The target is the anti-sigma factor antagonist from Streptomyces: MTGNRPDPEGHTELDVRTGRPTPDSRLITVSGELDRGTRDRFDRVARAVLAERPATVLVELSGTGFIDSSGLTSLINAYRTALQTGVRLALVAPSEPVARILALTGIDQVIDSYPTSGAALHA

The starting binder is a nanobody, numbered sequentially along its chain: EVQLLESGGGLVQPGGSLRLSCAASGFISWLMIFSWVRQAPGKGPEWVSGILMTALNAYYADSVKGRFTISRDNSKNTLYLQMNSLRAEDTAVYYCARFRNMVRGKGTFMMYRGQGTLVTVSS

The predicted pose of the binder on its target:
């Protein structure tokens, strides 16, 4: 048994990394919990990536195990910024719990979602 | 706990209109997402429309876009669904719902909804 325990309140560090899968696209990989306490990291990265005006931005969510309404607001705000600037934004591989939330809230009918980055890029 | 009470359903002819109300009581957070979900006889639940509390961002299923409008009256803590140009396929029990994760870090999800209000669209 390790000496380290999760935070009693369940806080998990949010990791947000970027990539360039093709010359005209950017990938934002989000791991951890996207919520009121962590969304600022995502928002800053998304703003910087969207300011580059790539043809496509993919938000990869396979490592995101939790999202609340603040996190969903961040996704919708990024989507709306993309629309206003001519960028196509799509989600990739939301985890099962996140995919359930996206379906129940109907956000997956607003923001396109794909099982892989390849599928999203060929869409 | 949070209580939701839907009202305004009834029998209406095709092409008619109805306005549904959802009165909310209990604690309310700006982080909450509210939705209308419907369930037709013998079918599973179908998401209809949603609104993000923080930005008044409304969004709709394709099947109702242009005909239905979701709105909120903050002073009355009430959510509305204006349904115009009703069709037989809109016949269902309509529920208002809100979503909150119960356990952080696990993606466990809890949906609060009321008893529903029946809308029947028939000649």
């Amino acid at each position: 048994m390790t000496g380290n325990r999760p935070d009693p309140e369940g806080h998990t560090e949010l990791d947000v990394r970027t990539g360039r899968p093709t010359p005209d696209s950017r990938l934002i990989t989000v791991s951890g919990e996207l919520d009121r306490g962590t969304r600022d990291r995502f928002d800053r990265v998304a703003r910087a990536v969207l300011a580059e005006r790539p043809a496509t931005v993919l938000v990869e969510l396979s490592g995101t195990g939790f999202i609340d309404s603040s996190g969903l607001t961040s996704l919708i705000n990024a989507y709306r910024t993309a629309l206003q600037t001519g960028v196509r934004l799509a989600l990739v591989a939301p985890s099962e719990p996140v995919a359930r939330i996206l379906a129940l809230t109907g956000i997956d009918q607003v923001i396109d979602s794909y099982p892989t980055s390849g599928a999203a890029l060929h869409a | 706990e949070v209580q939701l009470l839907e009202s305004g359903g009834g029998l209406v002819q095709p092409g008619g209109s109805l306005r549904l109300s959802c009165a909310a009581s209990g604690f309310i957070s700006w982080l909450m997402i509210f939705s209308w979900v419907r369930q037709a006889p013998g079918k599973g639940p179908e998401w209809v429309s949603g609104i993000l509390m923080t930005a008044l961002n409304a969004y709709y299923a394709d099947s109702v876009k242009g005909r239905f409008t979701i709105s909120r009256d903050n002073s009355k803590n009430t959510l509305y669904l204006q349904m115009n140009s009703l069709r037989a396929e809109d016949t269902a029990v309509y529920y208002c719902a809100r979503f909150r994760n119960m356990v952080r870090g696990k993606g466990t999800f809890m949906m609060y909804r009321g008893q529903g209000t029946l809308v029947t669209v028939s000649s």

All structures and binding effects here are computed rather than measured, so they may be mistaken.

Does the design with L31D and Y59F hold the target more tightly? Seemingly not; its predicted grip stays similar. In CDR1, Asp31 trades a backbone hydrogen bond to target Ser69 for a salt bridge with target Arg36. In CDR2, Phe59 still lies against target Ile107 and Val110, but lacks the hydroxyl that bonded to the target's Thr105 backbone. Gains and losses may cancel, and the start remains the incumbent.

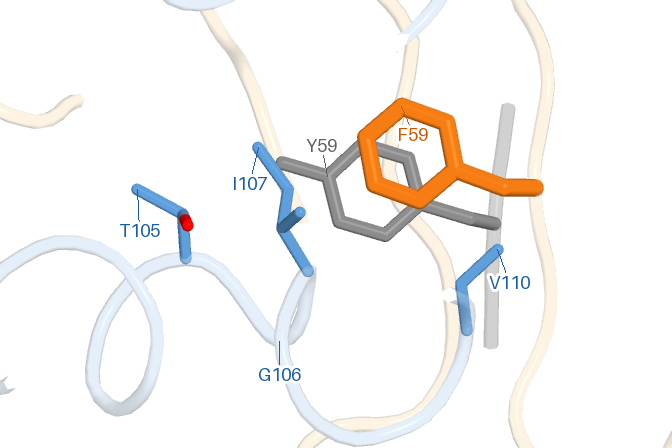
Y59F, with the old side chain gray, the new one orange, and target Thr105, Gly106, Ile107 and Val110 blue. Dashes in these pictures mark polar contacts in a single prediction; the discussion ignores those that don't recur across predictions.

What do Y59S and F99V do to binding? They are predicted to impair it severely. Binder Tyr59 and Phe99 both touched target Thr105, with Phe99 also reaching Leu104. The design cannot be placed reliably, perhaps because smaller side chains leave this largely nonpolar surface uncovered.

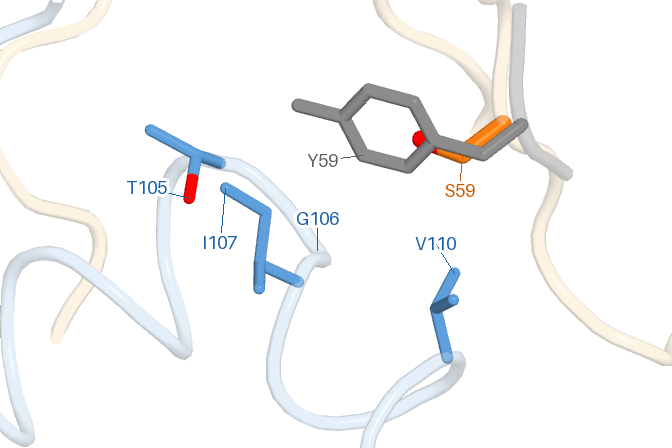
Y59S laid onto the incumbent's pose, near target Thr105, Ile107 and Val110.

Are M32S and R104S neutral for binding? Yes, about neutral in the prediction. Binder Ser32 only grazes target Ser69, while Ser104 gives up arginine's salt bridges to target Glu33 and Asp35 and its contact with Phe66. Those charge pairs seem dispensable here, but neither mutation is kept.

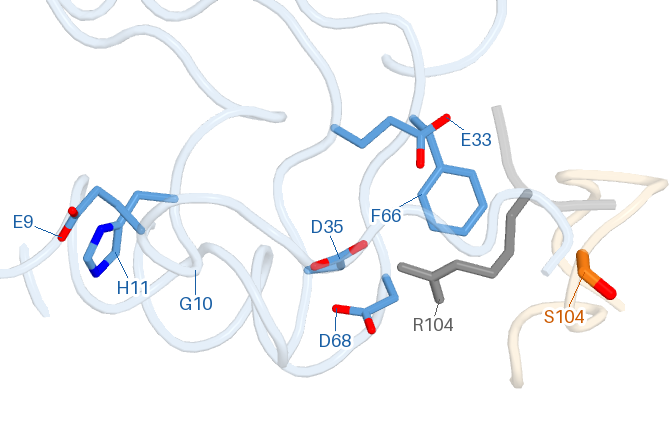
R104S beside target Glu33, Asp35 and Phe66.

Is F99S with G105D a gain, a loss or a wash? A large predicted loss, with no dependable pose. Serine removes the ring that rested on target Leu104 and Thr105, and aspartate puts a negative charge where binder Gly105 brushed target Glu33. Lost packing or repulsion could be responsible.

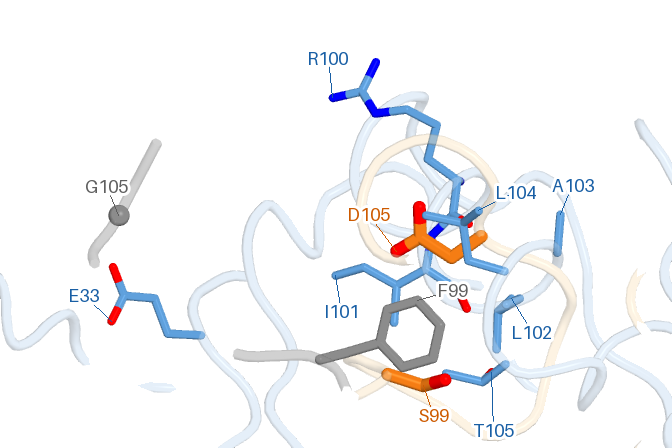
F99S and G105D laid onto the incumbent's pose, near target Glu33, Leu104 and Thr105.

Should Y59R and F109L worry us or reassure us? Worry us, as binding is predicted to worsen. The binder loses two aromatic rings, one against target Ile107 and Val110, the other against target Ile101 and Leu104. The new pose is uncertain, but arginine's charge seems a poor match for the first patch.

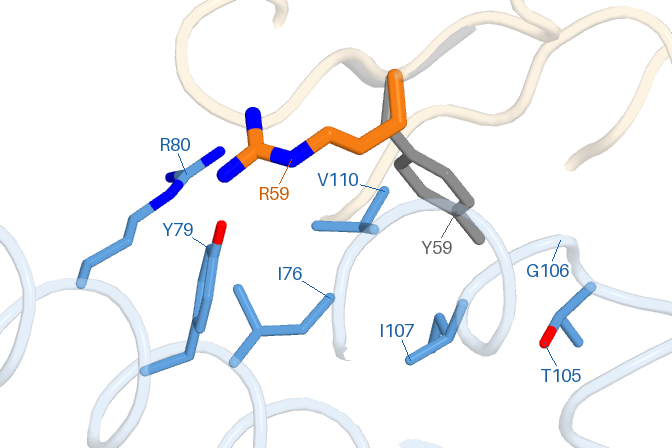
Y59R laid onto the incumbent's pose, near target Arg80, Thr105, Ile107 and Val110.

Does combining Y59H, V103I, R104K and G105D tighten the hold? Seemingly not; the predicted grip loosens, and no clear pose emerges. Histidine may not reproduce binder Tyr59's bond to target Thr105, and the new aspartate may repel target Glu33, but the four mutations cannot be separated.

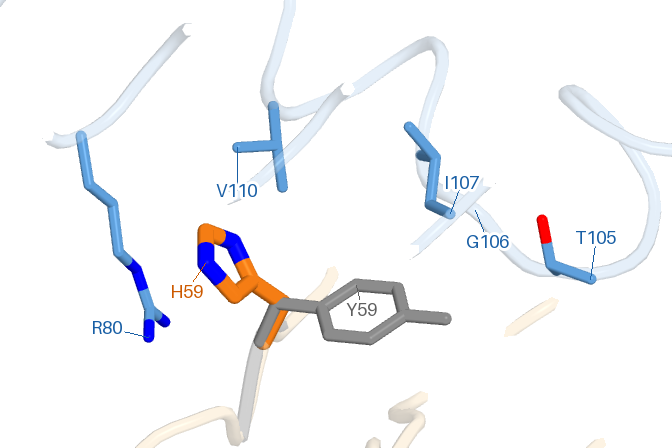
Y59H laid onto the incumbent's pose, near target Thr105, Ile107 and Val110.

How do N101F, V103R, G107D and F109Y affect binding? They improve it greatly in the prediction, making this design the incumbent. In CDR3, Asn101 touched target Phe66 and bonded to the Ile67 backbone; Phe101 instead spreads across target Phe66, Asp68, Ser69, Leu72 and Ile101. Binder Arg103 takes over Arg104's salt bridges to target Glu33 and Asp35. Binder Tyr109 keeps the old ring's contacts, Asp107 has no steady partner, and the Ala58 backbone gains a bond to target Arg80. Burying more nonpolar surface plausibly helps, though the credit belongs to the whole set.

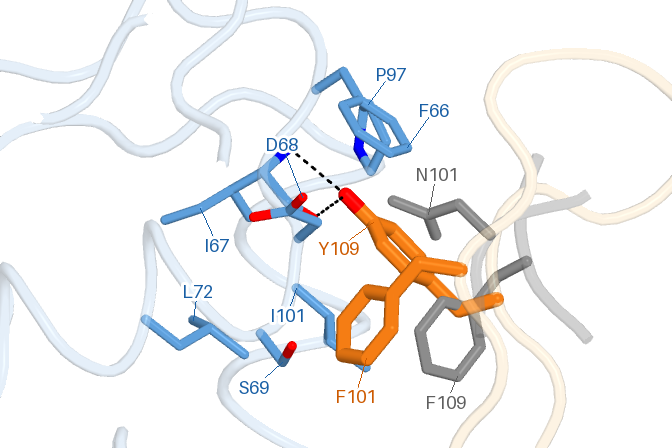
N101F and F109Y among target Phe66, Asp68, Ser69, Leu72 and Ile101.

Is the combination of L31N, F99G, R103K and Y109E neutral? No, it is predicted to be very detrimental. Binder Phe99 and Tyr109 both leaned on target Leu104, and neither glycine nor charged glutamate offers a comparable nonpolar face. Without a trustworthy pose, that explanation remains an inference.

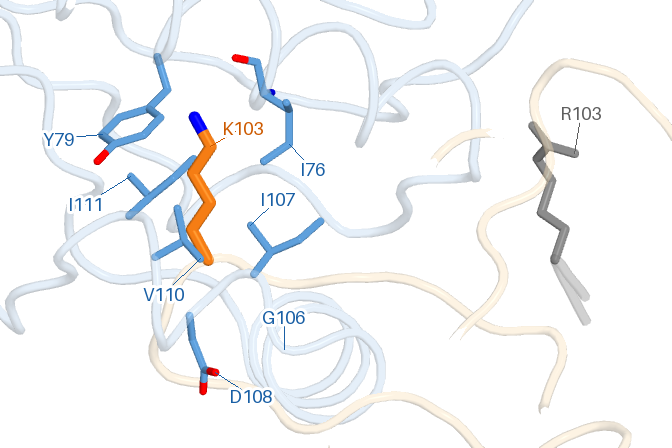
R103K laid onto the incumbent's pose, with target Ile76, Tyr79, Ile107 and Val110.

Do L52F and M110G amount to a gain, a loss or a wash? A predicted loss. Binder Leu52 touched target Ile76, and phenylalanine also reaches Leu72 and Ile107, but binder Phe101 loses target Phe66. Binder position 110 makes no steady contact either way. The larger ring may shift the fit, or glycine may loosen CDR3.

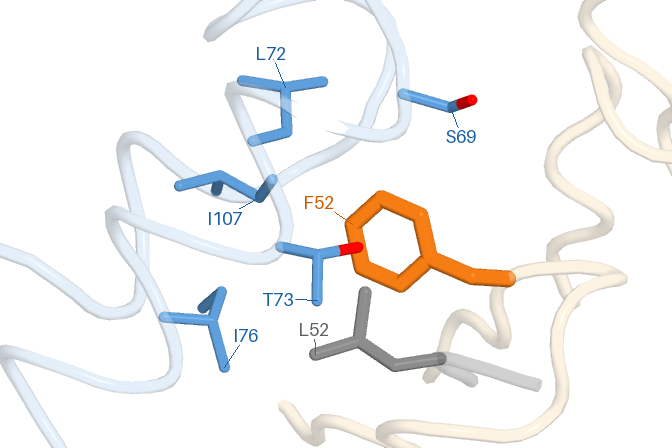
L52F beside target Leu72, Ile76 and Ile107.

Should we welcome Y59V and M102V or be wary? Be wary, since binding is predicted to worsen sharply and the pose is unresolved. Binder Met102 only skimmed target Phe66, so the likelier cause is losing Tyr59's hydrogen bond to target Thr105 and its reach to Ile107 and Val110.

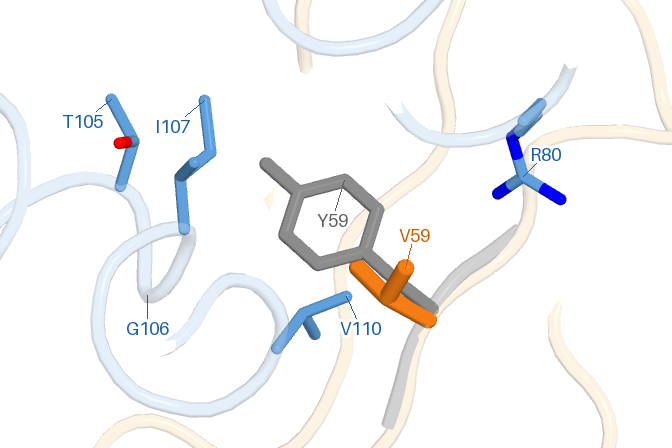
Y59V laid onto the incumbent's pose, near target Thr105, Ile107 and Val110.

Does the design with Y59D and Y109F grip more firmly? Seemingly not; its predicted hold is far weaker, with no reliable placement. Aspartate brings a short, charged side chain to the nonpolar patch at target Ile107 and Val110. That is the likelier problem, though removing binder Tyr109's hydroxyl may contribute.

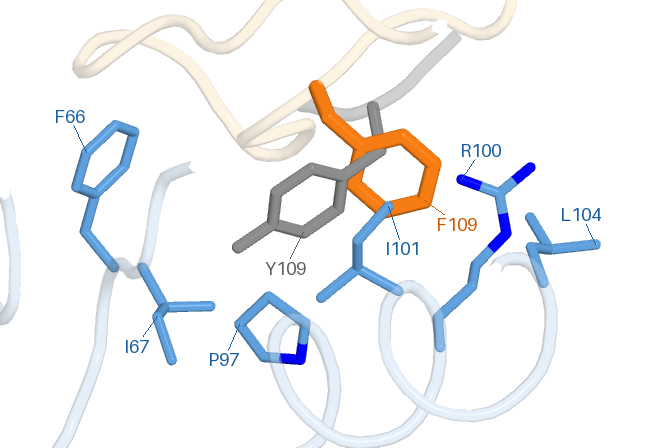
Y109F beside target Phe66, Ile101 and Leu104.

What happens to binding with F101Y and Y109F? It is predicted to fall steeply. Binder Tyr101 keeps target Phe66 and Ile101 but loses Asp68, Ser69 and Leu72, suggesting that the added hydroxyl fits poorly. Binder Phe109 retains its contacts, yet Y109F was also in the previous design and cannot be cleared.

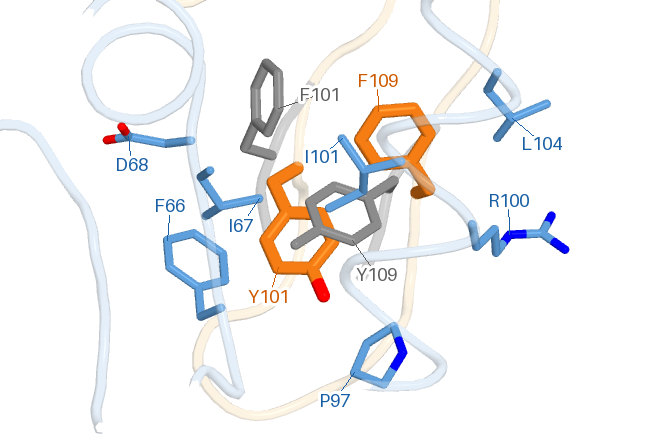
F101Y and Y109F among target Phe66, Asp68, Ile101 and Leu104.

Are F101E and T108V neutral together? No, they are expected to be detrimental. Binder Glu101 touches target Asp68 and bonds to the Ser69 backbone, but abandons the target's Phe66, Leu72 and Ile101. Binder Val108 also loses threonine's contact with target Phe66. New contacts apparently fail to repay the lost packing.

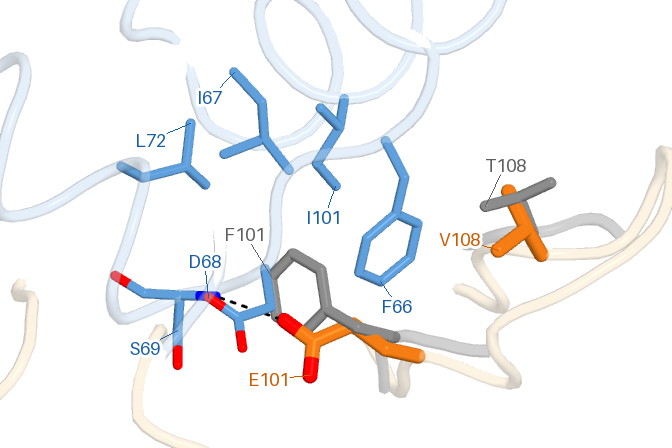
F101E and T108V near target Phe66, Asp68, Ser69 and Leu72.

Is L31D with M32S a gain, a loss or a wash? A predicted gain, and both pass into the new incumbent. Binder Asp31 keeps the backbone bond to target Ser69, which Ser32 now brushes. Binder Trp30 gains contact with target Arg36, and binder Leu52 and Thr54 with target Thr73, suggesting a subtle resettling. Each mutation appeared earlier in a neutral pair, so context seems to matter.

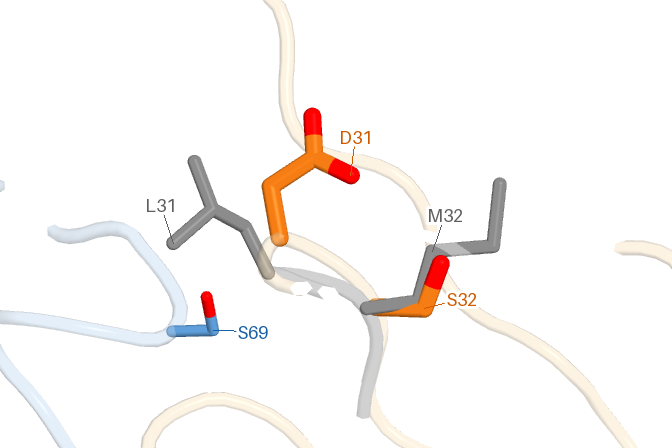
L31D and M32S near target Ser69, with the old binder laid onto the new pose.

Should L56S and F99I worry us or reassure us? Reassure us, as they are predicted to enhance binding, and both are kept. Binder position 56 has no steady contact before or after, and Ile99 rests on target Leu104 and Thr105 just as phenylalanine did. The contacts do not explain this gain.

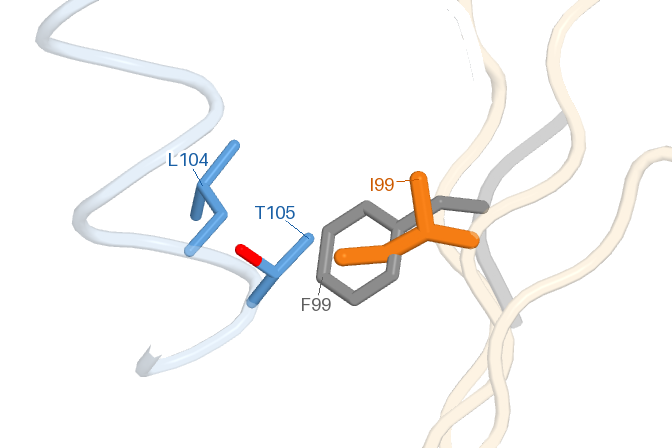
F99I against target Leu104 and Thr105.

The best design carries L31D, M32S, L56S, F99I, N101F, V103R, G107D and F109Y, and is predicted to bind far better than the start: EVQLLESGGGLVQPGGSLRLSCAASGFISWDSIFSWVRQAPGKGPEWVSGILMTASNAYYADSVKGRFTISRDNSKNTLYLQMNSLRAEDTAVYYCARIRFMRRGKDTYMMYRGQGTLVTVSS

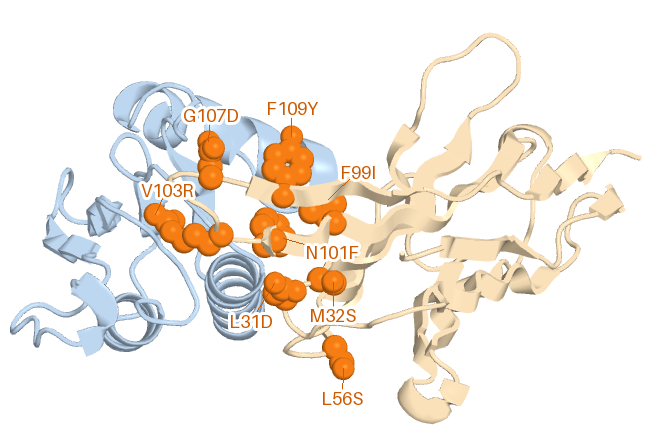
The final complex, with the target pale blue, the binder pale orange, and side chains that differ from the start as orange spheres.

Against this target, the predictions favor nonpolar coverage of its helices, secured by hydrogen bonds. On the binder, that means Phe101 over target Leu72 and Ile101, a ring such as Tyr109 against target Ile101 and Leu104, and isoleucine or phenylalanine at 99 against target Leu104 and Thr105. Binder Tyr59 covers target Ile107 and Val110 and, like framework Trp47, bonds to the target's Thr105 backbone; its ring seems to matter more than its hydroxyl.

Binder Ile33 and Leu52 add packing around target Leu72, while Asp31 and Ser32 are favored as a pair. Polar links join binder Asn57 to target Asn77, the binder's Ala58 backbone to target Arg80, and binder Arg103 to target Glu33.

The predictions disfavor designs with small or charged residues at binder position 59, valine or smaller at 99, and tyrosine or glutamate at 101. Every mutation was tried alongside others, so these preferences are inferred from combinations.